Side-chain swaps in a minibinder for a capsid protein

The target is a capsid protein.

Target sequence: MAVSTIDTSFVEEFESGVHMAYQRMGSKLRNTVRNRSGVKNKTTFQKIGKGFATTKARHGSVAPMNLAHTNVNVTLEDYFAGEWVDDLDQLRINHDEMLIAQQSGAYALGRKTDELILNQMTTTTSAHDETSNGITIAWALGLMEAFGNNEVPDDGRRYVVVGWEQWSQLMSLDQFSRAEYVGTNDLPFPSGMTAKRWLGFMWFPHSGLTGMNGSGAAGTTHRECFAYHADAIAHAVGADVSSNMQYHNDKDSYFILNKMQQNSVLIDVEGVFECELKN

Starting binder sequence: MSEERYQKMKKMIEDFSEEEQKKKARIGRKIDKLLKQKGYSDEEIDRVLAELVELLRYKGEKQDEAFEKFIEKFPEKDQQTIARLVIGFLSQ

A model of the two together, with the target as the first chain:
């Protein structure tokens, strides 16, 4: 039986390098939401209730602002992305195939991160649809008004994720097309992504949004988009992404395994709006 | 949520106003999407949605009891999210 020999230094670099691959090609959404790392099995996020300012009666005392907390729990799950790499002849080391398998797995785990976040966003009860026309200035202003009415912080961390159909519609609006592109140093995204600031939101396209039919069922005429604040949705990570390689004698192949412990949770429905938008 | 399942849901809640039917069907779609992600079969999802509609037939303390029993059927990690959606479904 022939067994490929892989240099010990490559194995060490390979197992450490998956973090760089995930960070470079990681989730488009992870850095737009609240994050927590180092979680053992589960963690709790708190939704801080709105406080009411009090008035001081002349000669009276100032009452403290009472904040209610709502605990939102999330339990981590294990996710795996495995790939077989065939053993080559005994005199050749196939590092490129192993690195490609590692990158493919890191990309798959990043797509899973976005899936978890989006599926939690869909559970919001807040909505701001445009099912009859494409995106209009009026719709966008209504979205801004809705965030204001819910007292969502206006701190530069409001986001709108749209489908590419909606991105094209936005680019056809003079006001949006002239809006400021986000500089590369200010992007929460992996390198090479596009975003614009407009009306207090950072707008960006995403290819993973659900297709719909205007009535809420699956279809191809509409897109489930979201507007949200970073603090209204969270992603938790336990064991960070890791990769290993293991030879399996019975298959005469290496198995490249990428794994990660993660999960997402919706914290505040008033800070996440589901937007069913016509394509 | 398939068009067939969507229309089945709307028929089950036809006695509500058009606006309430739309709101409840939308929540049903969200539950359908979550359960599909968790690997539930079409038969299991249809059963869950039918049971969800049955919760509307209870009132007061009996509805609270039925709600708790309904939620307990799901894995603990999912109960909080499903409960939020079901509370929205039961409210006017």
């Amino acid at each position: 039986m022939a067994v490929s020999t892989i240099d010990t230094s490559f194995v060490e670099e390979f197992e450490s390098g998956v973090h760089m691959a995930y960070q470079r090609m990681g989730s488009k959404l992870r850095n737009t939401v609240r994050n927590r790392s180092g979680v053992k099995n589960k963690t709790t996020f708190q939704k801080i209730g709105k406080g009411f300012a009090t008035t001081k009666a002349r000669h009276g005392s100032v009452a403290p602002m009472n904040l209610a907390h709502t605990n939102v729990n999330v339990t981590l799950e294990d996710y795996f992305a495995g790939e077989w790499v065939d053993d080559l002849d005994q005199l050749r080391i196939n590092h490129d195939e192993m690195l490609i398998a590692q990158q493919s797995g890191a990309y798959a785990l990043g797509r899973k991160t976005d899936e978890l976040i989006l599926n939690q966003m869909t559970t919001t009860t807040s909505a701001h649809d445009e099912t009859s026309n494409g995106i209009t200035i009026a719709w966008a202003l209504g979205l801004m008004e809705a965030f204001g009415n819910n007292e969502v912080p206006d701190d530069g961390r409001r986001y709108v994720v749209v489908g590419w159909e909606q991105w094209s519609q936005l680019m056809s609006l003079d006001q949006f097309s002239r809006a400021e592109y986000v500089g590369t140093n200010d992007l929460p995204f992996p390198s090479g992504m596009t975003a614009k600031r407009w009306l207090g939101f950072m707008w960006f396209p995403h290819s993973g949004l659900t297709g719909m039919n205007g009535s809420g069922a699956a279809g191809t005429t509409h897109r489930e988009c979201f507007a949200y604040h970073a603090d209204a949705i969270a992603h938790a990570v336990g064991a960070d992404v890791s990769s290993n390689m293991q030879y399996h004698n019975d298959k005469d192949s290496y198995f490249i395994l990428n794994k990660m412990q993660q999960n997402s949770v919706l914290i505040d429905v008033e800070g996440v709006f589901e937007c069913e938008l016509k394509n | 949520m398939s068009e067939e399942r969507y229309q089945k849901m709307k028929k089950m809640i036809e006695d509500f106003s058009e606006e309430e039917q739309k709101k409840k069907a939308r929540i049903g779609r969200k539950i359908d999407k979550l359960l599909k992600q968790k690997g539930y079969s079409d038969e299991e999802i249809d059963r869950v949605l039918a049971e969800l509609v049955e919760l509307l037939r209870y009132k007061g303390e009996k509805q609270d009891e039925a709600f708790e029993k309904f939620i307990e059927k799901f894995p603990e990690k999912d109960q909080q999210t499903i409960a939020r959606l079901v509370i929205g479904f039961l409210s006017q």

All structures here are modeled rather than measured, so every effect on binding is a prediction.

The starting binder serves as the template, the best design so far, against which a candidate is judged. The first candidate carries K33->H in helix 2, where the lysine rests against target T122, hydrogen-bonds to T210 and forms a salt bridge with E224. The predicted effect on binding is neutral, and the template stands. Histidine gives up all three contacts and hydrogen-bonds to target N119, which may offset the loss.

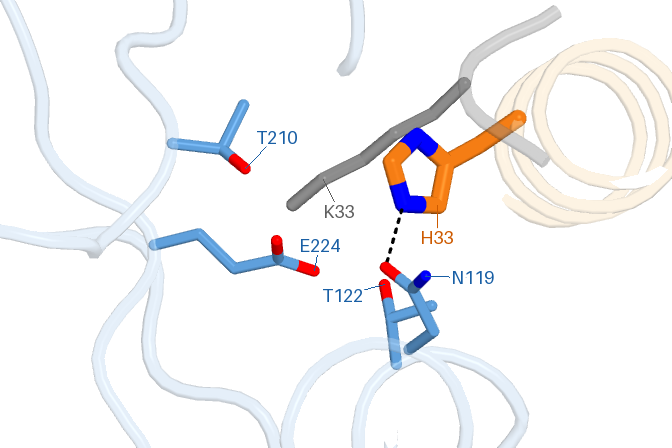
K33->H, with the old side chain in gray, the new one in orange, and target N119, T122, T210 and E224 in blue. Dashes in these pictures mark polar contacts in a single prediction; the text counts only contacts that most of the models share.

The next candidate pairs E3->D with Y6->W in helix 1. Binder E3 hydrogen-bonds to target N213, while Y6 lies against target S215 and A217 and bonds to the S215 backbone. If both swaps were made, binding would probably be little changed, so neither is kept. D3 only grazes target A218, and W6 preserves the packing without the hydrogen bond. These two polar links appear dispensable.

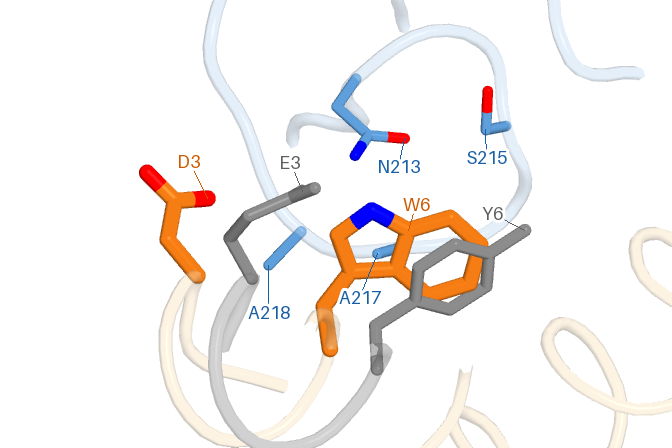
Y6->W and E3->D beside target N213, S215, A217 and A218.

R26->F replaces a helix 2 arginine that forms salt bridges with target D129 and E274. With this swap present, the binder's hold is expected to loosen, and the arginine stays. The modeled candidate has no reliable placement, so its contacts are unknown. An uncharged ring is presumably a poor partner for two carboxylates.

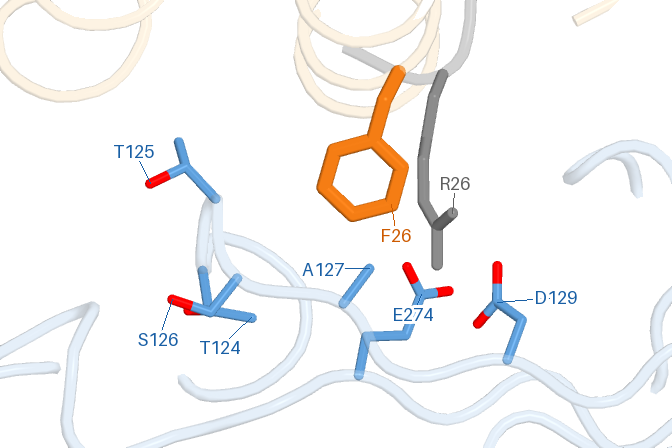
R26->F near target T124, T125, D129 and E274.

A25->I enlarges the neighboring binder residue, which has no stable contact with the target. The calculation suggests better binding, and this candidate becomes the template. Isoleucine only brushes target S215, but binder R26 and R29 both gain salt bridges to target E276, while several hydrogen bonds to the target backbone disappear. The benefit may be indirect, with the bulkier side chain adjusting how helix 2 presents its arginines.

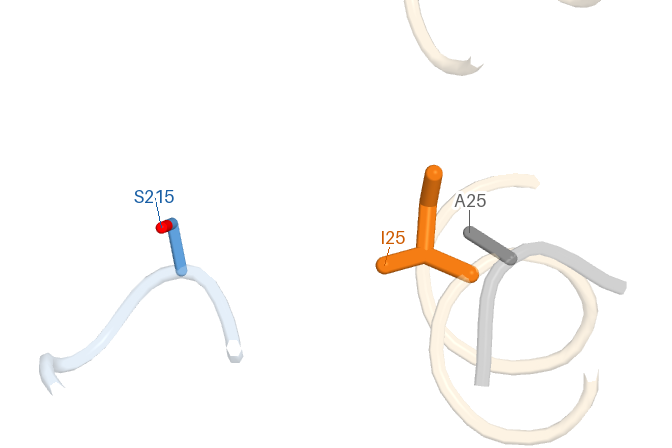
A25->I beside target S215.

D64->I changes a helix 4 aspartate that makes no lasting contact with the target. Judged against the template, the predicted effect is a reduction in binding, and the swap is dropped. Isoleucine finds no steady partner either, and binder R26 loses its contacts with target E276. Nothing at the swapped position itself explains the result.

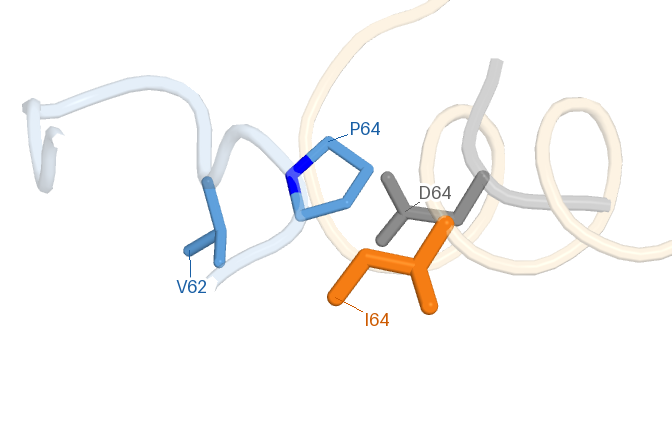
D64->I with target V62 and P64.

K33->S returns to the binder lysine, which now packs against target N119 and T122, hydrogen-bonds to T122 and T210, and pairs with E224. If this swap were made, binding would probably be compromised, so lysine remains. Serine makes no stable contact, and the binder shifts on the target. Since histidine is tolerated without the salt bridge, the likely requirement is a polar side chain long enough to reach the surface.

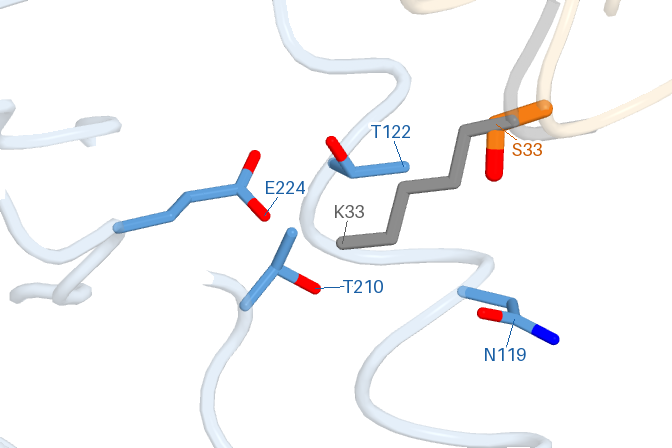
K33->S among target N119, T122, T210 and E224.

Another candidate combines K30->Y in helix 2 with Q80->Y in helix 5. The lysine touches target T122, bonds to the T124 backbone and pairs with E274, while the glutamine has no steady partner in this template. With both tyrosines present, the hold is predicted to loosen, and neither is adopted. In a shifted pose, Y30 lies against target T122 and T123, and Y80 meets target L67 and V72 and bonds to the I267 backbone. The added packing may not repay the salt bridges lost at binder positions 30 and 26, though the two swaps cannot be judged separately.

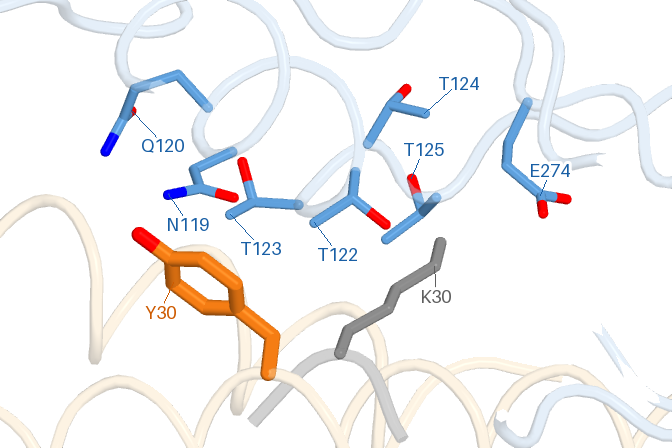
K30->Y near target T122, T123, T124 and E274.

R29->K alters a helix 2 arginine that lies across target M212 and G216 and pairs with E224, E274 and E276. Modeling suggests poorer binding, and the template is unchanged. Lysine retains these contacts except the bridge to target E276, and the binder moves. Charge alone seems insufficient here, perhaps because arginine's broad guanidinium group spans more carboxylates than a single amino group can.

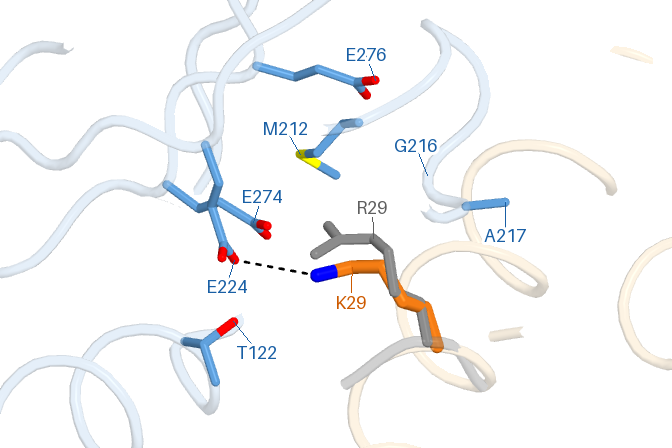
R29->K among target M212, G216, E224, E274 and E276.

I25->V trims one carbon from the binder isoleucine that grazes target S215. The computed effect on binding is neutral, so isoleucine stays. Valine makes the same glancing contact, and binder Q80 regains hydrogen bonds to the backbone of target N71 and N73. Both side chains branch at the beta carbon, which may let them play the same role.

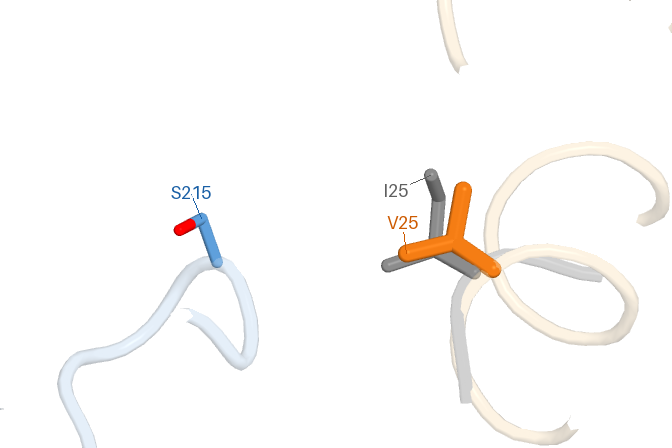
I25->V beside target S215.

R84->Q replaces a helix 5 arginine that hydrogen-bonds to the side chain and backbone of target T123 and rests on T125 and V269. Were this swap made, binding would probably suffer, and it is set aside. Glutamine barely reaches target L266 and V269. Although it can form hydrogen bonds, it appears too short to reproduce the arginine's grip on target T123.

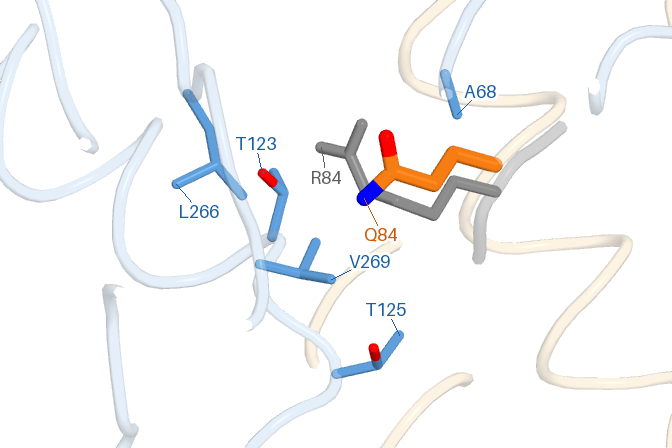
R84->Q near target T123, T125, L266 and V269.

G88->N adds a side chain one turn farther along helix 5, where glycine has no stable target contact. Provided asparagine is present, the binder's hold is expected to tighten, and the swap joins I25 in the template. N88 settles against target T125, which binder R84 no longer touches, and plausibly extends the helix's contact surface. Binder R26 loses its bridge to target E276, so that pairing seems not to be essential.

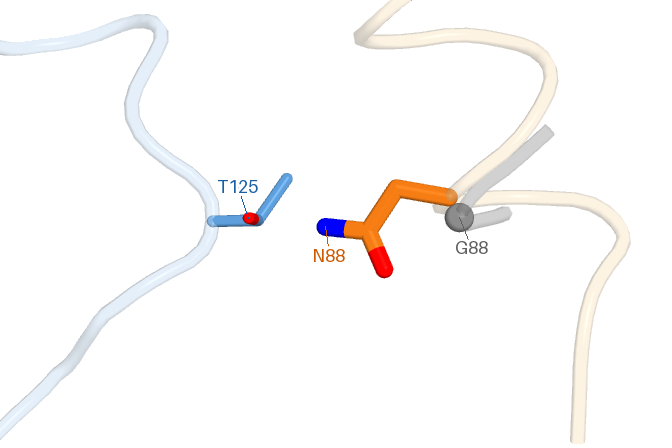
G88->N beside target T125.

R47->E reverses the charge of a helix 3 residue that lies away from the target. Its predicted effect on binding is neutral, and it is not carried forward. Glutamate also makes no contact, and the interface stays as it was, probably because the position is too remote to matter.

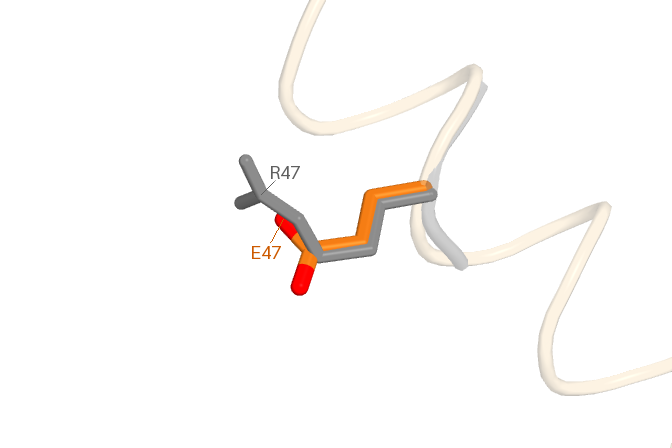
R47->E, with no target residue close enough to be drawn.

The next candidate joins R5->T in helix 1 to Q37->I in helix 2. The arginine has no steady target partner, while the glutamine touches and hydrogen-bonds to target N119. If both swaps were made, binding would probably improve, and both enter the template. T5 makes no stable contact, but I37 packs against target E115, L116 and N119. The binder repositions, bringing its K22 into salt bridges with target D129 and E276 as its M1 and Y6 lose contacts. Nonpolar packing on the target helix is a plausible cause, although neither swap is tested alone.

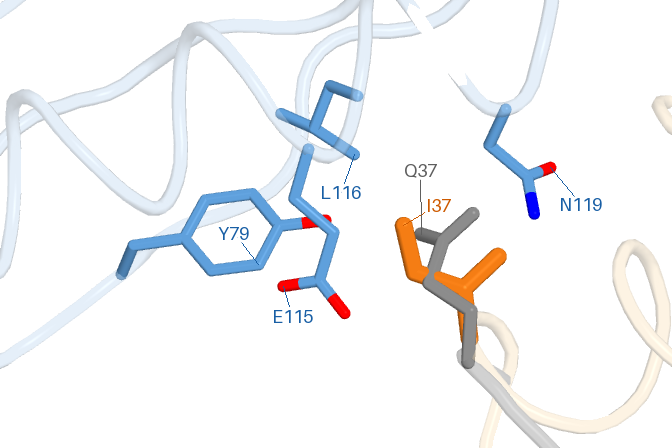
Q37->I among target Y79, E115, L116 and N119.

I25->V is tried again on this template, where the isoleucine now rests on target A217. The calculation suggests essentially unchanged binding, and isoleucine is retained. Valine packs against the same alanine, so the extra carbon seems to contribute little.

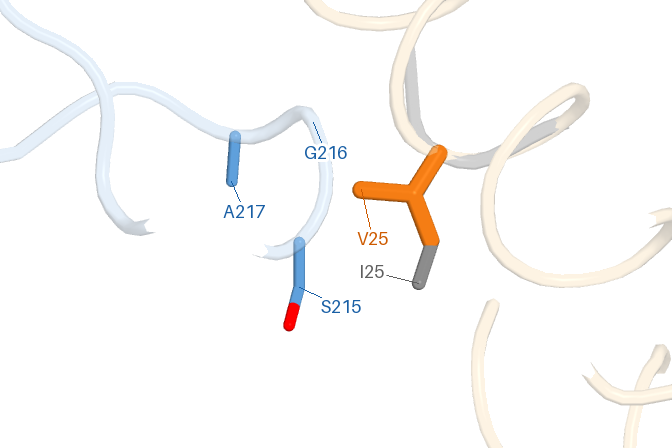
I25->V near target S215, G216 and A217.

I25->L exchanges that same isoleucine, seated on target A217, for its isomer. The predicted effect is a reduction in binding, so the template stands. Leucine loses the packing on target A217 and only skims S215 and G216. Given that valine matches isoleucine while alanine and leucine fall short, branching close to the backbone appears to matter more than size.

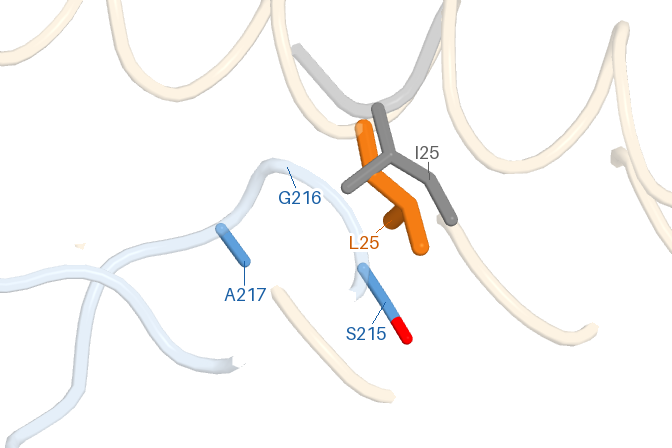
I25->L near target S215, G216 and A217.

T81->Q and L85->T together change two helix 5 residues that both press against target T123. If these swaps were made, binding would probably be severely compromised, and neither is kept. Q81 leaves target T123 to hydrogen-bond with Q120, while the smaller T85 still touches T123. The pose shifts, and binder K22 loses both salt bridges. Disturbing the fit around target T123 may unseat the wider interface, but the share due to each swap is unknown.

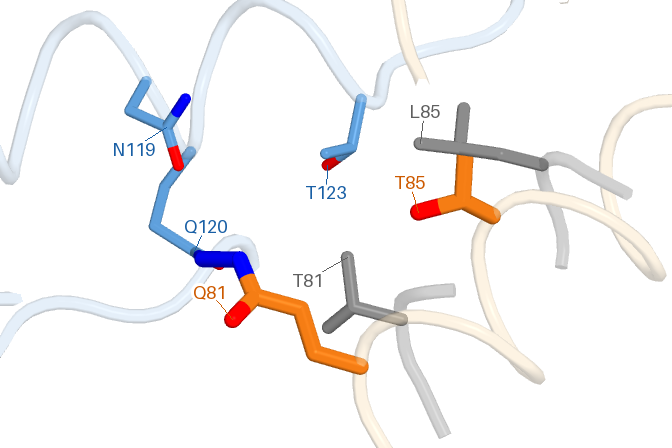
T81->Q and L85->T beside target N119, Q120 and T123.

The best design overall carries R5->T, A25->I, Q37->I and G88->N. It is predicted to bind far better than the starting binder, and its interface is modeled with confidence.

Final binder sequence: MSEETYQKMKKMIEDFSEEEQKKKIRIGRKIDKLLKIKGYSDEEIDRVLAELVELLRYKGEKQDEAFEKFIEKFPEKDQQTIARLVINFLSQ

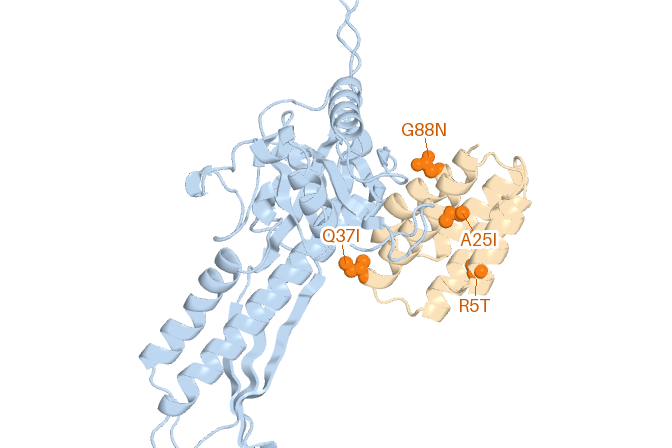
The whole final complex, with the target in pale blue, the binder in pale orange and the side chains that differ from the start as orange spheres.

The predictions favor a binder that meets this target with helices 2 and 5. On helix 2, the basic residues K22, R26, R29, K30 and K33 face an acidic patch formed by target D129, E224, E274 and E276. Arginine is preferred to lysine at binder position 29, whereas position 33 accepts lysine or histidine. Nonpolar packing flanks these charges, with a beta-branched residue at position 25 against target A217 and, on the evidence of a paired swap, isoleucine at 37 against target L116 and its neighbors. On helix 5, the favored arrangement gathers T81, L85 and the long, hydrogen-bonding R84 around target T123, with N88 on target T125.

The predictions disfavor aromatic rings in place of the basic residues at binder position 26 and possibly 30, serine at 33, glutamine at 84, leucine at 25, and the combination of glutamine at 81 with threonine at 85. Positions outside the interface also call for care, since charge reversal at 47 is tolerated but isoleucine at 64 is predicted to weaken binding.